# Side-chain swaps in a minibinder against a Roseburia DUF1540 protein

The target is a DUF1540 domain-containing protein from Roseburia.

Target sequence: MTELKCSVRSCSFQKDDCCCRGNITVEGAHANRNSETSCGSFEEKKNCGCANSTGKPPKMSDVTCEAVNCKFNEGRKCHAKDIQVAGTNACTCMETECASFCCS

Starting binder sequence: NHLAYENAAALFDHMMEVAGGRLSPDERRTIEKILRNFAAGEASRQVEEAFPKFMKRRFSKEQIRRFVEFAESQPRRSDALNRILSLLRELANQ

All structures and binding outcomes here are computed, and none has been tested by experiment.

## The helix 2 and helix 3 face

Consider Lys33→Ser with Val47→Met in the binder. Relative to the starting design, the first parent, predicted affinity is sharply lowered. In the parent, Lys33 of helix 2 hydrogen-bonds to the backbone of target Ser35, Thr37, Met94 and Thr96, while Val47 of helix 3 rests against target Met94. The mutant cannot be placed reliably. Serine is probably too short to bridge these two target segments, although the bulkier methionine may also contribute.

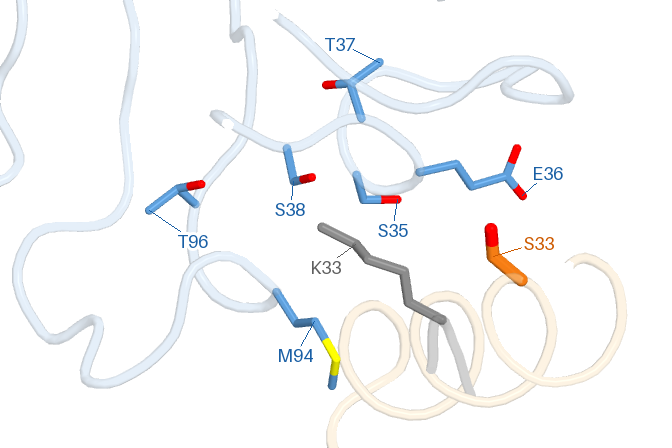
Lys33→Ser, with the old side chain gray, the new one orange and target residues, including Ser35, Thr37, Met94 and Thr96, blue. Here and below, any dashes link polar atoms that lie close in one sampled model; the text goes by what most predictions agree on, which may be fewer bonds.

With Arg29→Ser, Glu42→Tyr and Arg58→Tyr in place, the binder is predicted to fall far short of the parent. Arg29 has no stable partner, but loop residue Glu42 hydrogen-bonds to target His30, and Arg58 of helix 3 forms a salt bridge with target Glu95. Disturbing either could explain why no dependable binding mode emerges.

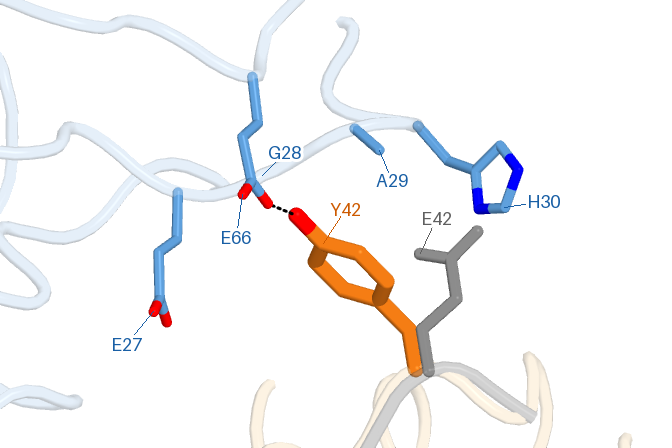
Glu42→Tyr beside target Glu27, Gly28, Ala29 and His30.

Arg36→Glu with Ala50→Lys reads as a large loss in predicted affinity. Binder Arg36 only grazes target Glu36, whereas Ala50 lies against target Thr92. The mutant's placement is uncertain, so crowding at position 50 and charge repulsion at position 36 remain conjectures.

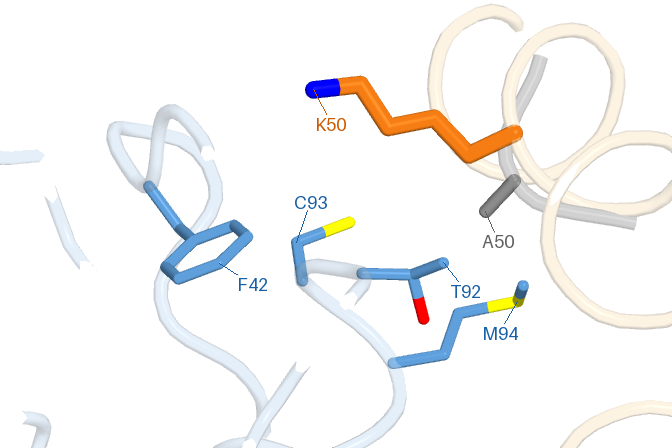
Ala50→Lys near target Thr92, Cys93 and Met94.

If Arg36→Tyr, Phe54→His and Arg58→Lys are introduced, the target is expected to find the binder a looser partner. Both Phe54 and Arg58 engage target Glu95 in the parent, and the mutant adopts no trustworthy pose. Retaining a positive charge at position 58 is evidently insufficient in this combination.

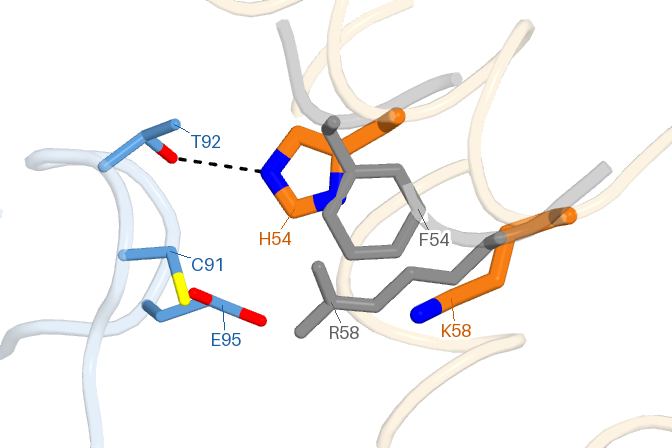
Phe54→His and Arg58→Lys near target Cys91, Thr92 and Glu95.

## The connecting loop and its flanking helices

Consider Asn37→Phe with Ala50→Ser. Predicted affinity is raised, and this mutant becomes the parent. Asn37 of helix 2 scarcely reaches target Met94, whereas the phenylalanine ring lies against target Glu27, Gly28 and Met94. Ser50 keeps target Thr92 and adds Met94, and binder Glu42 gains hydrogen bonds to the backbone of target Ala29 and His30. Fuller burial of Met94 plausibly helps, but neither swap can be credited alone.

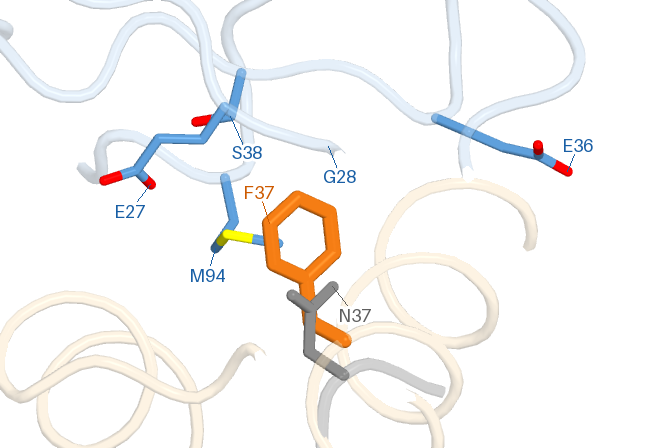
Asn37→Phe among target Glu27, Gly28 and Met94.

With Ser44→Tyr in the loop, the binder far outperforms the parent in the predictions and replaces it. Ser44 brushes target Glu27, yet the tyrosine makes no persistent contact. Nearby, binder Ala43 settles against Glu27, while Glu42 approaches that like charge and loses its bond to the target His30 backbone. These contacts do not explain so large a gain.

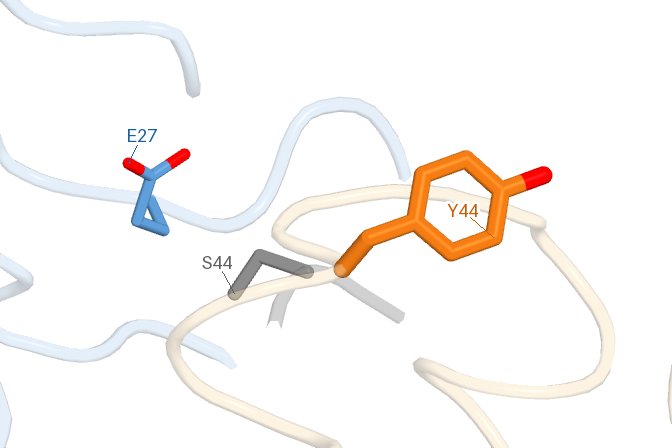
Ser44→Tyr and target Glu27.

For Thr30→Ala with Glu42→Arg, the computed verdict is a large loss in affinity. Alanine retains little of the threonine's contact with target Glu95. Arg42 still touches target Ala29 but loses the backbone hydrogen bond there and the contact with Gly28. Binder Lys53 also loses its salt bridge to target Glu44. These losses appear to outweigh both new contacts by binder Phe37 and Tyr44 and any relief of repulsion near target Glu27.

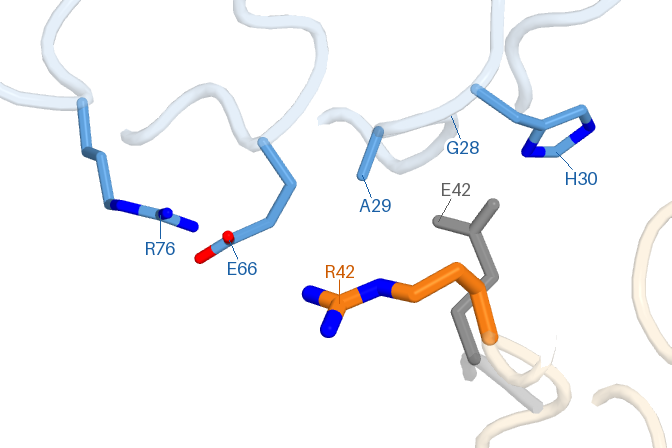
Glu42→Arg beside target Gly28, Ala29 and His30.

If Tyr44→Thr, Gln46→Lys and Phe54→Asn are introduced, the target gains a tighter predicted partner, and all three swaps pass into the new parent. On helix 3, Gln46 merely rests against target Gly40 and Cys93. Lys46 keeps Cys93, hydrogen-bonds to the backbone of target Gly40 and Phe42, and pairs with target Glu43. Asn54 trades packing against target Glu95 for a hydrogen bond to Thr92, while Thr44 only skims target Glu27. Polar groups may suit these target loops, but the individual contributions are unresolved.

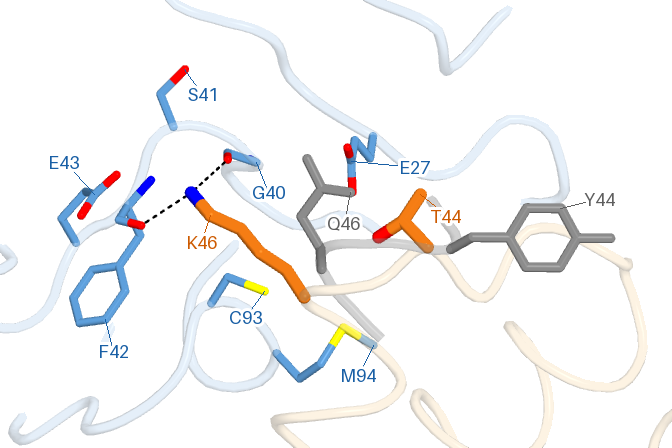
Gln46→Lys and Tyr44→Thr with target Glu27, Gly40, Phe42, Glu43 and Cys93.

Consider Glu42→Arg, Ser50→Asn and Arg58→Phe. Modelled affinity drops far below the parent's. Arg42 forfeits the hydrogen bonds to target Ala29 and His30, and Phe58 cannot replace the salt bridge to target Glu95. Binder positions 47 and 50 both lose touch with target Met94. New bonds from Lys53 to target Glu44 and Cys91 apparently fail to compensate.

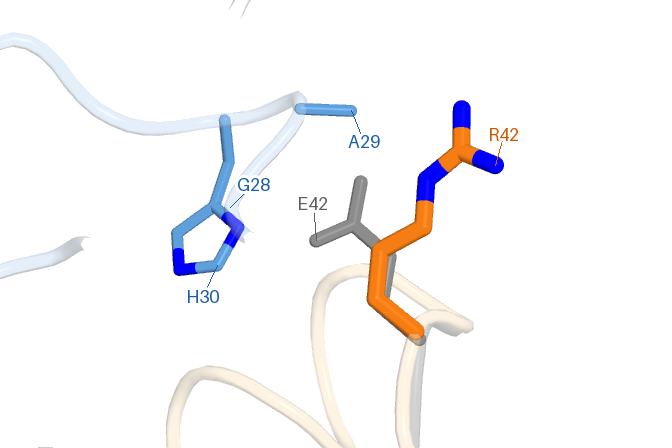
Glu42→Arg with target Gly28, Ala29 and His30.

## Contacts around target Gly40 and Cys91 to Glu95

With Lys46→Arg alone, the binder is predicted to underperform the parent. Arginine keeps the bond to the target Gly40 backbone but loses Phe42, Glu43 and Cys93. The charge is unchanged, suggesting that the broad guanidinium group fits this site less well.

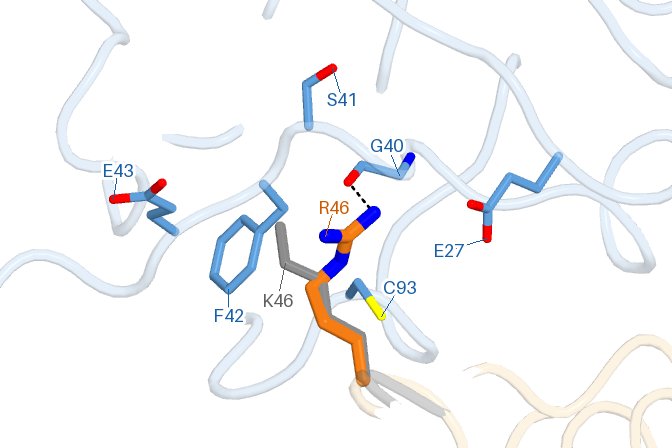
Lys46→Arg near target Gly40, Phe42, Glu43 and Cys93.

Arg29→Phe, Arg57→Met and Arg58→Glu together read as a steep loss in predicted affinity. In the parent, Arg29 hardly meets target Ser35, but Arg57 and Arg58 both form salt bridges with target Glu95. The mutant has no reliable placement, plausibly because it removes both positive charges and sets an acid near Glu95.

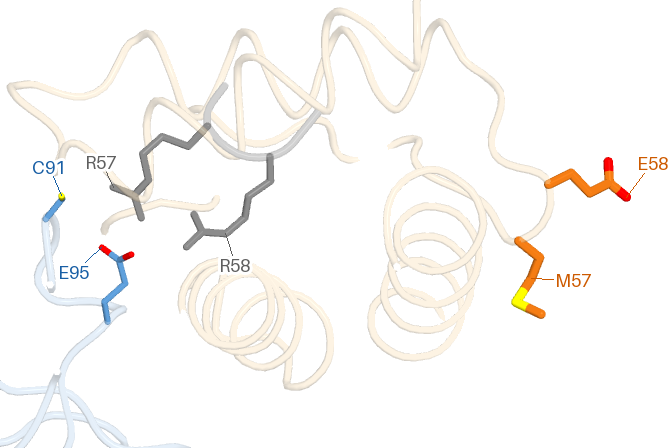
Arg57→Met and Arg58→Glu, laid onto the parent's pose, with target Cys91 and Glu95.

If Lys46→Leu is introduced, the target is expected to find an essentially unchanged partner, and the parent is retained. Leucine gives up the hydrogen bonds and salt bridge but lies against target Gly40 and Cys93, while binder Lys33 and Glu42 pick up hydrogen bonds elsewhere. Taken with the arginine mutant, this suggests that fit against Cys93 matters more than charge.

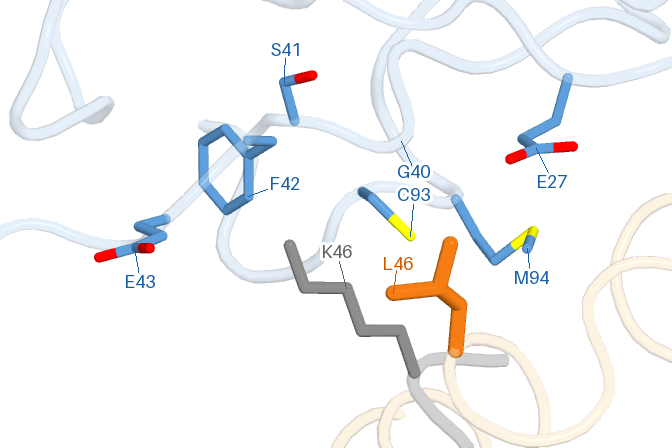
Lys46→Leu near target Gly40, Glu43 and Cys93.

Consider Asp26→Arg, Phe37→Val and Lys46→Leu. Predicted affinity is greatly lowered. Arg26 of helix 2 newly reaches target Gly87, Thr88 and Glu95, but Val37 keeps only target Met94, losing Glu27, Gly28 and His30. Binder Ala40 also leaves His30, and Leu46 now just brushes target Gly40. Because leucine alone is tolerated, loss of the aromatic ring is a likely cause, though Arg26 cannot be excluded.

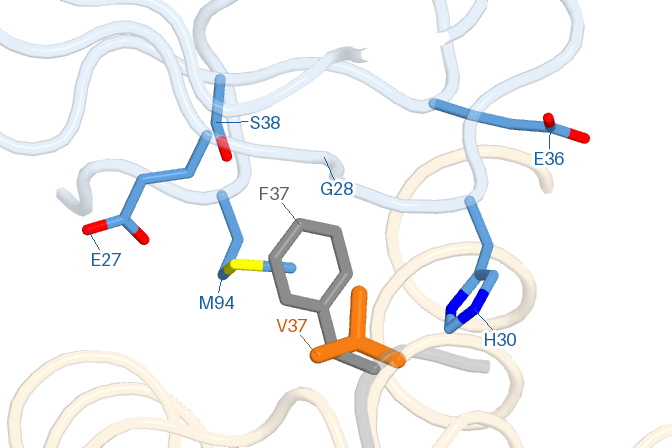
Phe37→Val among target Glu27, Gly28, His30 and Met94.

With Ser50→Tyr in place, the binder trails the parent by a wide computed margin. Serine sits against target Thr92 and Met94, and the tyrosine mutant yields no credible complex. A shortage of space would explain this, and agrees with the tolerance of alanine and the poor showing of the mutants carrying lysine or asparagine here.

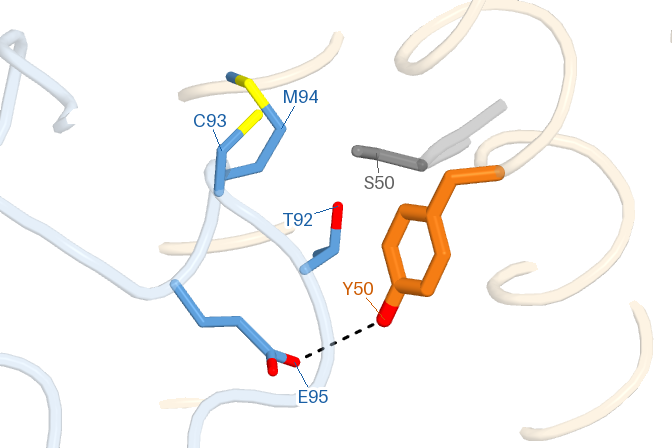
Ser50→Tyr beside target Thr92, Cys93, Met94 and Glu95.

The prediction for Arg29→Asn, Glu42→Tyr and Arg58→Gln is a large loss in affinity. Tyr42 touches target Ala29 and His30 without the glutamate's hydrogen bonds. Neither Asn29 nor Gln58 holds a contact, so target Glu95 loses a salt bridge, and the bond from binder Asn54 to target Thr92 also disappears. Packing seems a poor substitute for these polar interactions.

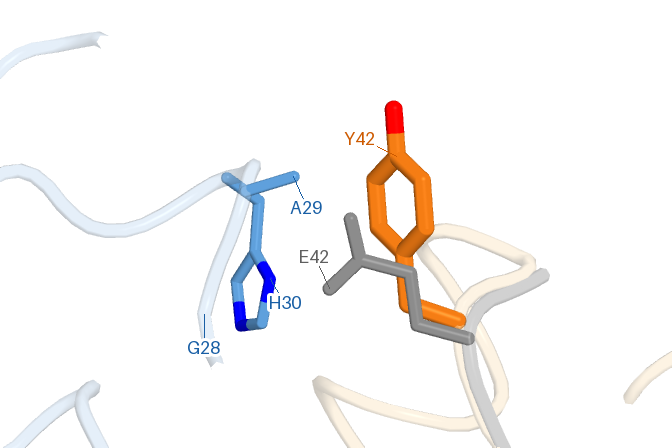
Glu42→Tyr with target Gly28, Ala29 and His30.

If Lys46→Met and Arg57→His are introduced, the modelled binder becomes a much looser partner. Met46 exchanges polar bonds for packing against target Glu27, Gly40 and Met94, and keeps Cys93. His57 loses both the contact with target Cys91 and the salt bridge to Glu95. Since position 46 accepts the nonpolar leucine, the loss of Arg57 is the likelier cause, although it is not isolated.

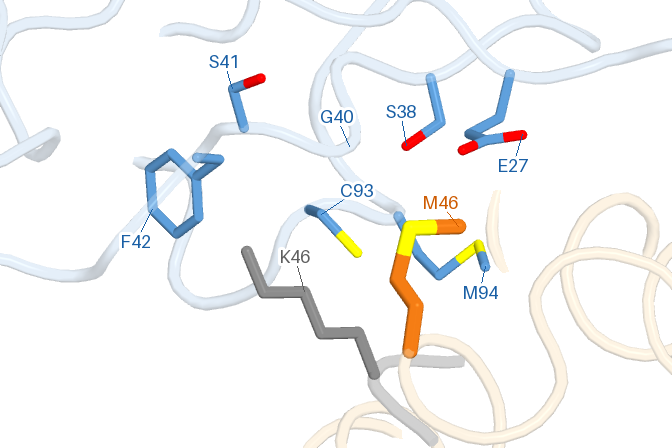
Lys46→Met near target Glu27, Gly40, Cys93 and Met94.

## The interface as a whole

The best design carries Asn37→Phe, Ser44→Thr, Gln46→Lys, Ala50→Ser and Phe54→Asn. It is predicted to bind far better than the starting design, and its interface is modelled with confidence.

Final binder sequence: NHLAYENAAALFDHMMEVAGGRLSPDERRTIEKILRFFAAGEATRKVEESFPKNMKRRFSKEQIRRFVEFAESQPRRSDALNRILSLLRELANQ

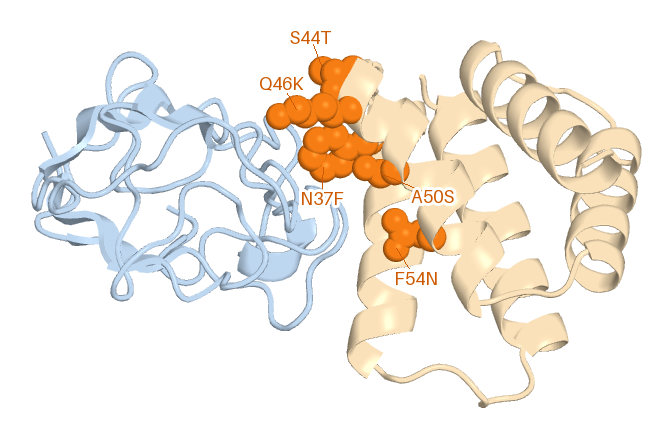
The final complex, with the target pale blue, the binder pale orange and side chains that differ from the start as orange spheres.

The predictions favor a binder that surrounds target Met94 with Lys33, Ile34, Phe37, Val47 and a small residue such as serine at position 50. Lys33 also ties together two stretches of target backbone, and the ring at position 37 extends to the target's Glu27 to His30 loop, where binder Glu42 supplies hydrogen bonds. Along helix 3, they favor lysine or leucine at position 46 against target Cys93 and arginines at 57 and 58 facing target Glu95, with Asn54 bonding to target Thr92. Loop position 44 matters too, for reasons the contacts leave unclear.

Single swaps argue against a bulky residue at position 50 and arginine at 46. Combined swaps argue, less directly, against shortening Lys33 or Phe37, replacing Glu42, or removing either arginine beside target Glu95.